The target is the flagellar FliJ protein from Oscillospiraceae.

Target sequence: MKKFRFSLDKVLEYKRQVLGLMKSELSRLQLKLRETEKKIEDTNREFEANSKNLTAKMRNGMPSHIIAVYKDYLGRLNRRVISLAEEKKKIANAMAAKRKEIVKMNSDISGLERLRDKQLGEYHAEEIKEQELFIEEFVSHTANSRAV

Starting binder sequence: GGATRRDRRRFRRELRRLQRELARVIEDHRAGRATLERVARLMDKVSAAYYDVSALAEPNDDEGDALLAGAVPILAQLLQIRAALQ

Computed backbone of the complex, before any changes:
Amino acid sequence: MKKFRFSLDKVLEYKRQVLGLMKSELSRLQLKLRETEKKIEDTNREFEANSKNLTAKMRNGMPSHIIAVYKDYLGRLNRRVISLAEEKKKIANAMAAKRKEIVKMNSDISGLERLRDKQLGEYHAEEIKEQELFIEEFVSHTANSRAV
Amino acid sequence: GGATRRDRRRFRRELRRLQRELARVIEDHRAGRATLERVARLMDKVSAAYYDVSALAEPNDDEGDALLAGAVPILAQLLQIRAALQ
């Protein structure tokens, strides 16, 4: 009886390796997303702090060119938040796409695993059938010898 | 466009120089020697440095943003001293 071999073992192994790479890329994107979220939080905090500071300082009178610096900086922080939000959206879209790829790859791997399990079952059934045929031939041969 | 690495090094040196000037103004203020004119001159220098960086820094340039963020507290402290001298 030949040892069981699944003809697609190398394909299954390859797909498992690719799945691992996909999961690693998703993890990298998750980290990048959290970094971007922290930058947004920090920038919003900076915006609020400087806006409050400007309001407080204006009560004492400010030179107009210094007001202009504060307004320019607040505008810059606002544009930075908008740009970071766009980056966050791109990362989220990339993560969604990668999750779809992972689901499909898991499905492919599961299908191959089910095929392997089916073939292993067929192999075991053939092994049992061969044992039963051997026993039946032995019993029949022995019984025929006694009839004489 | 955008600030070169050489431009950023120049602006860092300028920011450090302005911070040292602020430290001297703070010392002189505590000693009763600071004047509105001296405070105004330093505010002008910080404002000019801010715009030099702002003109060259692209949005989301983390290093450019850090340089601009460094200038704003200097102005805040000078405004506080100015209010006390008035």

All structures and outcomes here are computed, by modelling each complex and evaluating its interface, and none is measured.

## Candidate 1

What does Asp65Phe/Arg82Ser, in helix 3, do to the starting binder?

Prediction: The pair is predicted to boost binding and becomes the reference, the design on which further mutations are made. Binder position 65 trades salt bridges to target Arg76 and Arg80 for packing against target Tyr73, Leu77 and Arg80. Position 82 lets go of target Gly61 and Pro63. The new aromatic packing plausibly outweighs these losses, though neither mutation is tested alone.

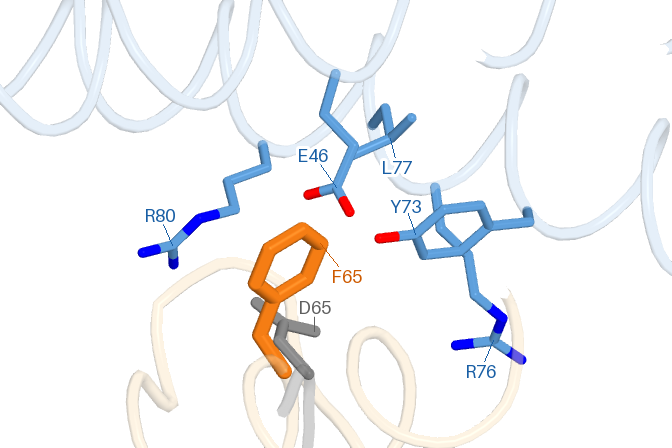
Asp65Phe, with the old side chain gray, the new one orange, and target Tyr73, Arg76, Leu77 and Arg80 blue. These views use one predicted model apiece and draw its polar contacts as dashes; only those that persist from model to model count as bonds in the text.

## Candidate 2

How does Tyr50Phe/Phe65Arg compare with the reference?

Prediction: It is predicted to diminish binding sharply. In the reference, Tyr50 of binder helix 2 lies against target Val69, Asp72 and Tyr73 and hydrogen-bonds to the last two. Phenylalanine lacks its hydroxyl, and arginine at 65 would bring positive charge near target Arg80. Either could hurt, but the candidate cannot be placed reliably on the target, so its contacts are unknown.

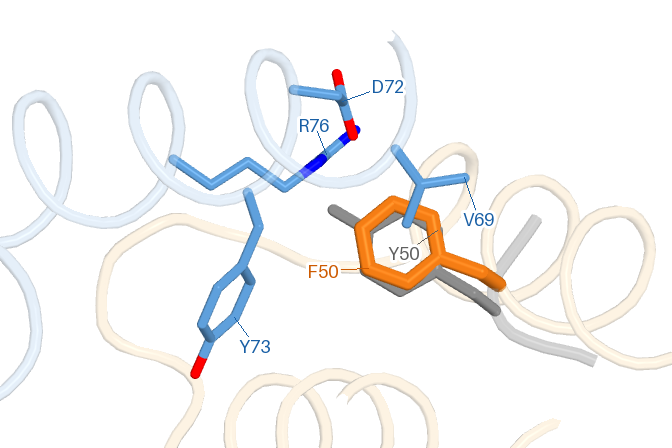
Tyr50Phe with target Val69, Asp72, Tyr73 and Arg76.

## Candidate 3

What follows from Asp62Asn/Val72Ser, both in helix 3?

Prediction: Binding is predicted to diminish greatly. Binder position 62 exchanges salt bridges with target Lys39 and Arg80 for a hydrogen bond to the latter. Serine at 72 hydrogen-bonds to target Asn50 and Tyr70 but loses valine's packing against target Tyr70 and Tyr73. Hydrogen bonds seem a poor substitute here for paired charges and nonpolar contact.

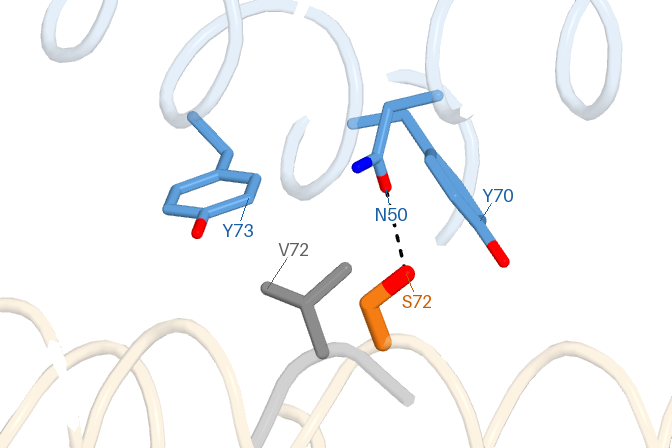
Val72Ser with target Asn50, Tyr70 and Tyr73.

## Candidate 4

Does Gly64Leu/Ser82Arg, also in helix 3, alter binding?

Prediction: Predicted binding stays about level, and the reference is kept. Neither glycine nor leucine at binder position 64 holds a contact with the target. The restored Arg82 hydrogen-bonds to the backbone of target Gly61 and rests against target Pro63, apparently to little effect.

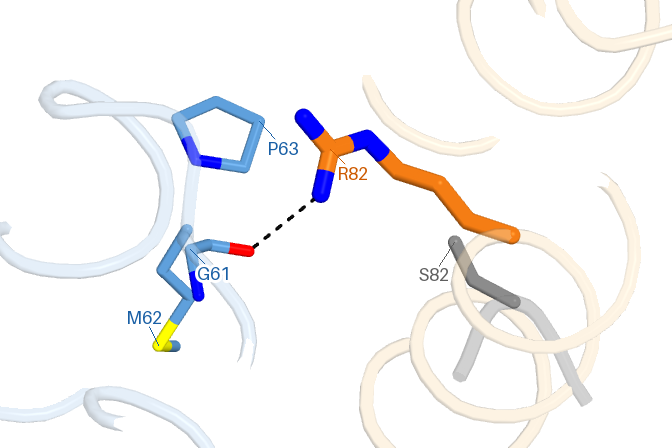
Ser82Arg with target Gly61, Met62 and Pro63.

## Candidate 5

What is the effect of Gln80Asp/Ser82Arg?

Prediction: This pair is predicted to boost binding and becomes the reference. Gln80, in binder helix 3, only grazes target Lys57, whereas aspartate forms a salt bridge with it. Binder Arg82 regains the same loop contacts that brought no evident benefit in candidate 4, so the new charge pair is the likelier cause.

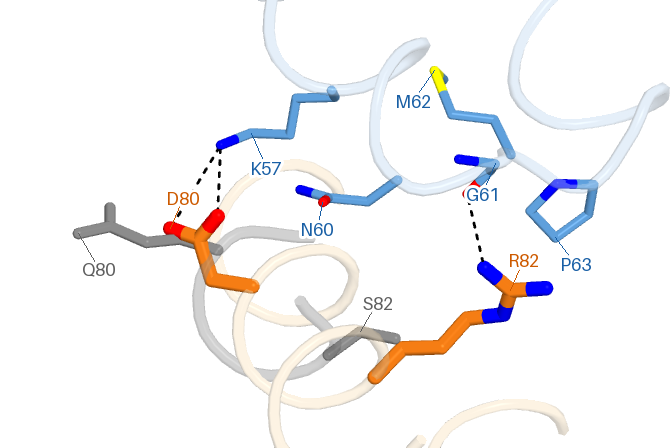
Gln80Asp/Ser82Arg with target Lys57, Gly61 and Pro63.

## Candidate 6

How does the binder fare with Pro59Leu/Leu79Trp, in a loop and helix 3 respectively?

Prediction: The mutations are predicted to diminish binding. Binder position 59 loses its backbone hydrogen bond to target Arg80. Leu79 packs against target Lys57, Met62 and Ile66, while tryptophan leaves that isoleucine and spreads over the target's loop. Binder Arg82 loses its contacts there, perhaps crowded out by the large ring.

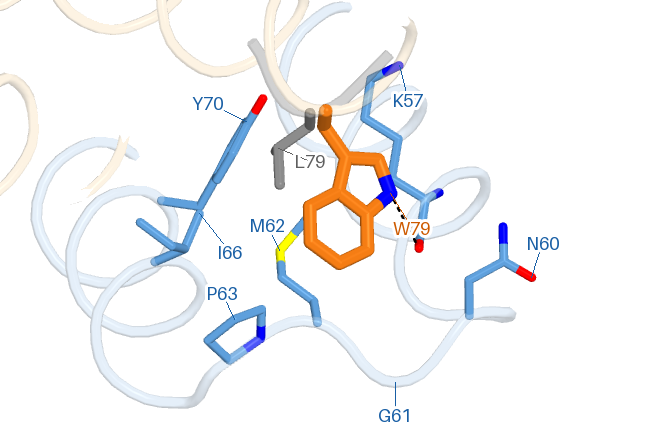
Leu79Trp with target Lys57, Asn60, Met62, Pro63 and Ile66.

## Candidate 7

What happens with Tyr51Leu/Arg82Gln?

Prediction: Binding is predicted to diminish. Tyr51, in binder helix 2, leans on target Val69, a contact that leucine fails to keep. Glutamine at 82 only brushes target Gly61 and Pro63. Since position 82 seemed to matter little in candidate 4, suspicion falls on the missing tyrosine.

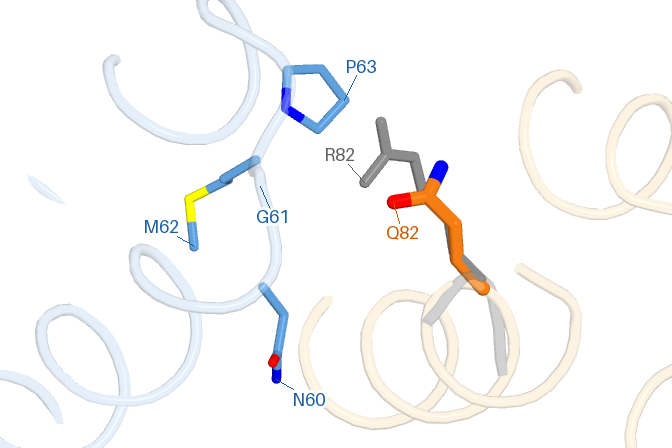
Arg82Gln with target Asn60, Gly61, Met62 and Pro63.

## Candidate 8

What comes of placing two aromatics in helix 3 with Asp62Tyr/Ala76Trp?

Prediction: They are predicted to diminish binding. Binder Ala76 hardly reaches the target, whereas tryptophan lies against target Asn50, Asn53, Leu54, Lys57 and Tyr70. Tyrosine at 62 still touches target Arg80 but gives up the salt bridges to it and to target Lys39. The lost charge may cost more than the added surface returns.

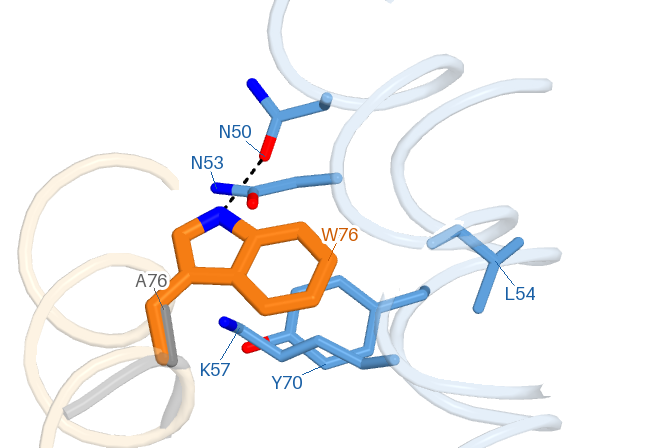
Ala76Trp with target Asn50, Asn53, Leu54, Lys57 and Tyr70.

## Candidate 9

What if Tyr51Ser/Ser54Tyr moves a tyrosine one turn along helix 2?

Prediction: The move is predicted to diminish binding. Binder Tyr54 keeps the backbone hydrogen bond to target Arg76 and adds packing against target Asp72 and Arg76, but Ser51 loses touch with target Val69. As in candidate 7, uncovering that valine may be costly.

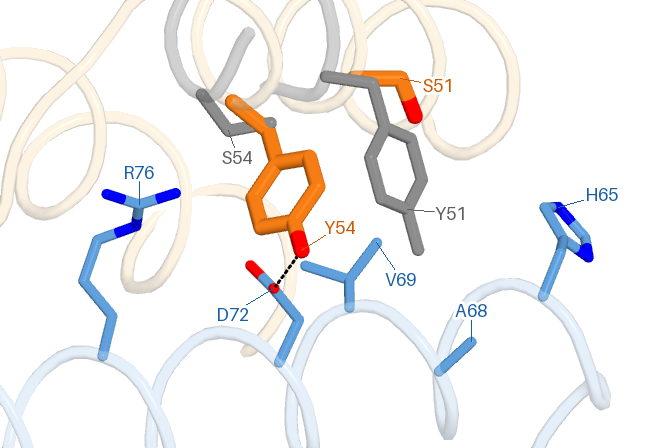
Tyr51Ser/Ser54Tyr with target Val69, Asp72 and Arg76.

## Candidate 10

How does Phe65His/Leu68His, in helix 3, affect binding?

Prediction: Little change is predicted, so the reference stands. Binder His65 keeps target Arg80 and trades phenylalanine's packing against target Tyr73, Arg76 and Leu77 for a hydrogen bond to target Glu46. Binder His68 retains leucine's contact with target Tyr73 and adds target Arg76. Gains and losses may cancel.

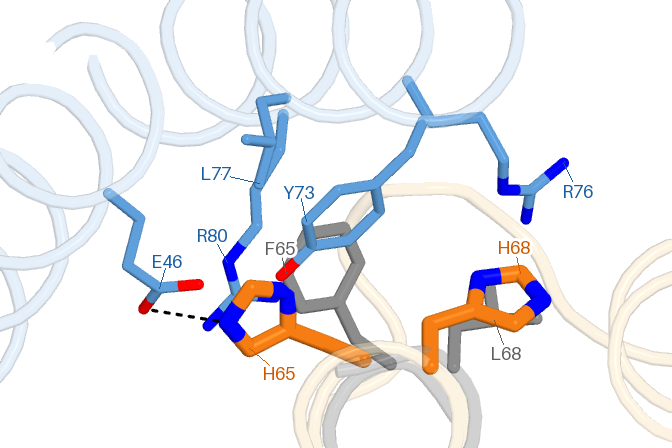
Phe65His/Leu68His with target Glu46, Tyr73, Arg76, Leu77 and Arg80.

## Candidate 11

What does Gly64Leu/Leu79Asp do?

Prediction: It is predicted to boost binding, and both mutations pass into the new reference. Binder position 79 gives up target Ile66, keeps target Met62 and now joins binder Asp80 in salt-bridging target Lys57. Binder Ala76 also gains a backbone hydrogen bond to that lysine. Leucine at 64 again makes no lasting contact, which points to the aspartate as the probable cause.

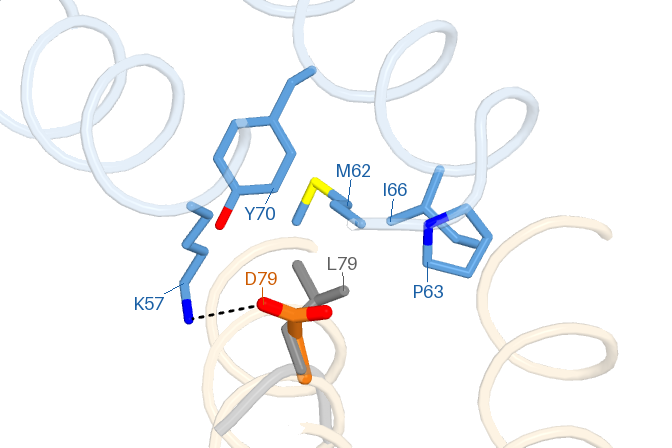
Leu79Asp with target Lys57, Met62 and Ile66.

## Candidate 12

How does Met43Gly/Leu68Gln compare with this reference?

Prediction: Binding is predicted to diminish. Met43, in binder helix 2, covers target Ile66, and glycine removes that contact and may also loosen the helix. Glutamine at 68 still sits against target Tyr73, so the lost methionine is the more visible explanation, although it is not isolated.

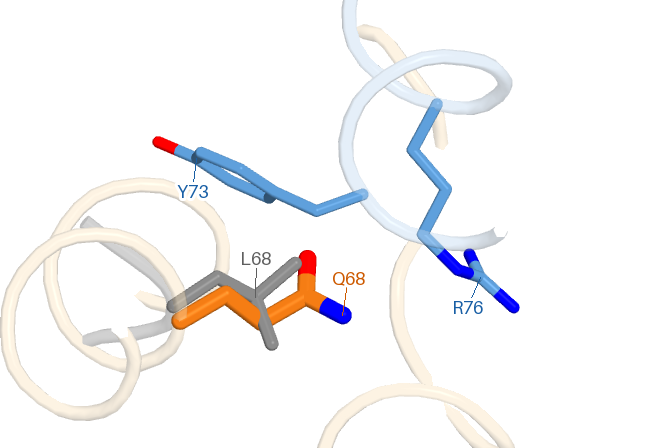
Leu68Gln with target Tyr73 and Arg76.

## Candidate 13

What results from introducing two amides with Phe65Asn/Arg82Gln?

Prediction: They are predicted to diminish binding severely. Binder Phe65 packs against target Arg76, Leu77 and Arg80, a patch that the small, polar asparagine scarcely reaches. Glutamine at 82 loses the hydrogen bond to the backbone of target Asn60 and most contact with target Pro63. Given candidate 4, the missing ring probably matters more.

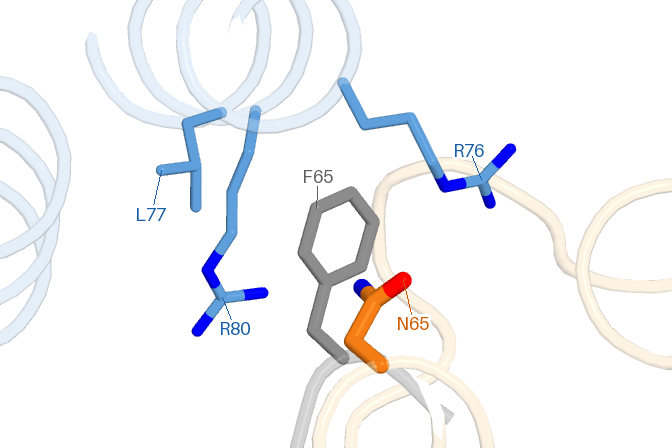
Phe65Asn with target Arg76, Leu77 and Arg80.

## Candidate 14

Where does Tyr51Lys/Asp79Ala leave the binder?

Prediction: This candidate is predicted to diminish binding. Lysine at binder position 51 drops the contact with target Val69. Alanine at 79 touches target Lys57 but cannot pair with its charge, and nearby hydrogen bonds from binder Ala76 and Arg82 disappear. Both mutations may contribute.

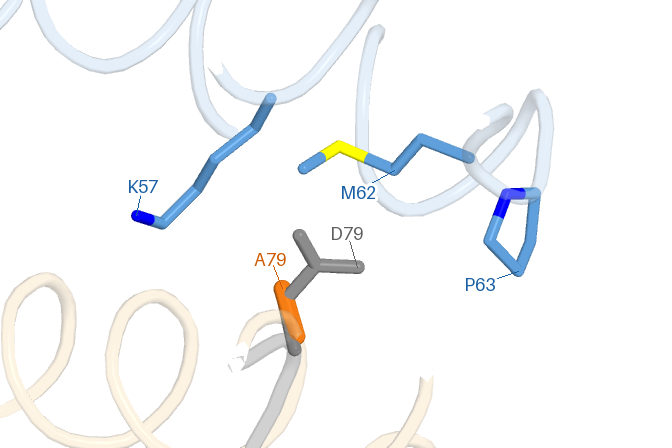
Asp79Ala with target Lys57, Met62 and Pro63.

## Candidate 15

What is expected of Leu68Asn/Asp79Lys?

Prediction: Binding is predicted to diminish steeply. Asparagine at binder position 68 loses the packing against target Tyr73. Lysine at 79 lies along target Lys57, Asn60 and Met62, replacing a salt bridge with two neighbouring positive charges. Repulsion plausibly compounds the lost packing.

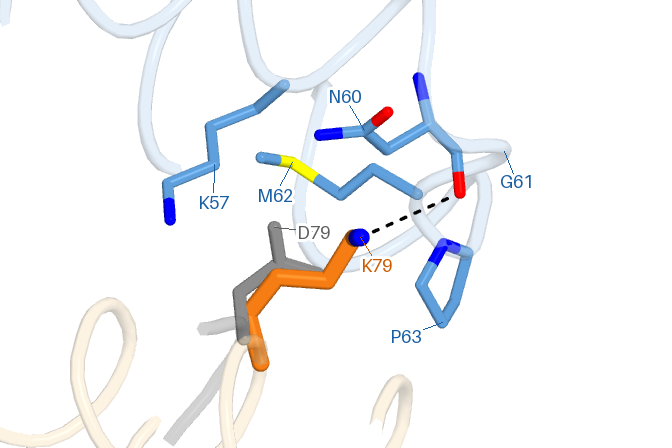
Asp79Lys with target Lys57, Asn60 and Met62.

## Candidate 16

Which way, if either, does Ser54Ala/Arg82Gln move binding?

Prediction: Binding is predicted to remain much the same, and the reference is retained. Alanine at binder position 54 preserves both the packing and the backbone hydrogen bond with target Arg76, so the serine hydroxyl looks dispensable. Glutamine at 82 largely releases target Asn60 and Pro63, again suggesting that these contacts add little.

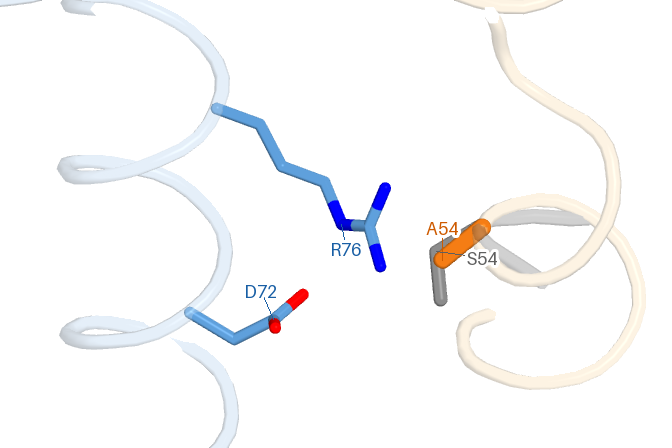
Ser54Ala with target Asp72 and Arg76.

## Candidate 17

What happens when Tyr50Lys/Tyr51Ile replaces the adjacent tyrosines of helix 2?

Prediction: The exchange is predicted to diminish binding drastically. In the reference, both rings cover target Val69, and binder Tyr50 also hydrogen-bonds to target Asp72 and the backbone of target Tyr73. No trustworthy arrangement of the new complex emerges. As in candidate 2, this hints that Tyr50 anchors the binder.

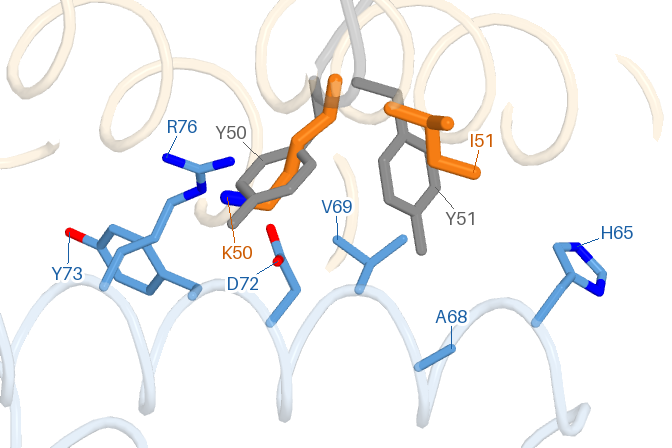
Tyr50Lys/Tyr51Ile with target Val69, Asp72 and Tyr73.

## Candidate 18

How does Asp62Trp/Val72Thr fare?

Prediction: It is predicted to diminish binding by a wide margin. Threonine at binder position 72 keeps valine's packing against target Tyr70 and Tyr73 and adds hydrogen bonds to target Asn50 and Tyr70. Tryptophan at 62 rests on target Arg80 but forfeits the salt bridges to it and to target Lys39. Lost charge is a likely cause, though a polar group at 72 may also cost something.

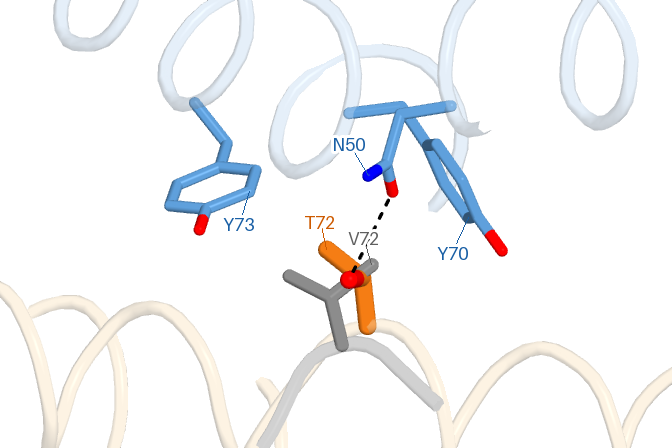
Val72Thr with target Asn50, Tyr70 and Tyr73.

## Candidate 19

What is the outcome of Ser54Trp/Phe65Tyr?

Prediction: Binding is predicted to diminish greatly. Tryptophan at binder position 54 loses serine's hold on target Arg76, and tyrosine at 65 keeps target Arg76 and Arg80 but leaves target Leu77. Binder Tyr50 also loses its hydrogen bond to target Asp72, which binder Tyr51 picks up. The added bulk may shift how the helices sit.

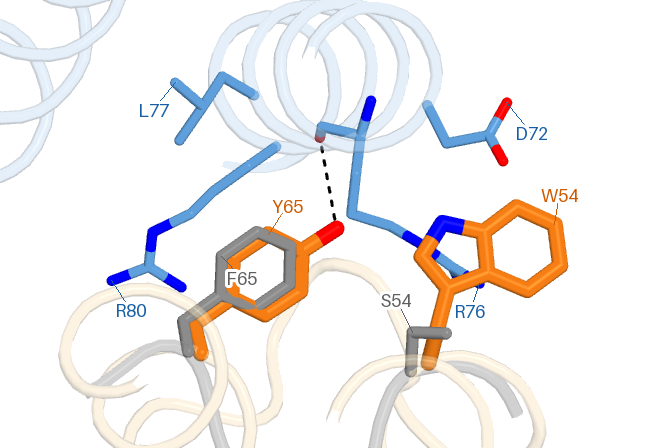
Ser54Trp/Phe65Tyr with target Asp72, Arg76, Leu77 and Arg80.

## The final design

Candidate 11 is the best overall. Its mutations, Gly64Leu/Asp65Phe/Leu79Asp/Gln80Asp, are together predicted to boost binding greatly over the start, and position 82 is back to its original arginine.

Final binder sequence: GGATRRDRRRFRRELRRLQRELARVIEDHRAGRATLERVARLMDKVSAAYYDVSALAEPNDDELFALLAGAVPILAQLDDIRAALQ

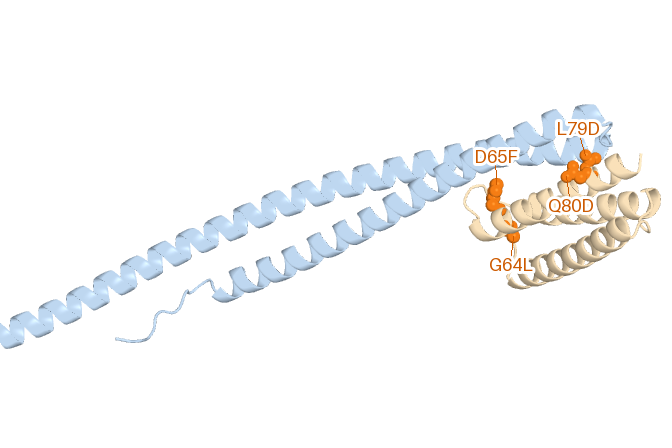
The final complex, with the target pale blue, the binder pale orange and the side chains that differ from the start as orange spheres.

## What this target wants

The predictions favor an aromatic and nonpolar centre flanked by acids. In binder helix 2, they favor tyrosines at 50 and 51 over target Val69, the first also hydrogen-bonding to target Asp72, and methionine at 43 against target Ile66. In helix 3, they favor valine at 72 against target Tyr70 and Tyr73, leucine at 68 beside it, and phenylalanine at 65 against target Arg76, Leu77 and Arg80. Histidines at 65 and 68 together are tolerated. On the flanks, binder Asp62 pairs with target Lys39 and Arg80, and binder Asp79 and Asp80 pair with target Lys57.

Binder positions 64 and 82 appear permissive, while 54 seems best kept small. Because mutations come in pairs, these individual roles remain inferences. The predictions disfavor replacing either tyrosine, removing the acid at 62, neutralizing or reversing the charge at 79, putting small polar residues at 65 or 72, and adding bulky rings at the expense of existing salt bridges and hydrogen bonds.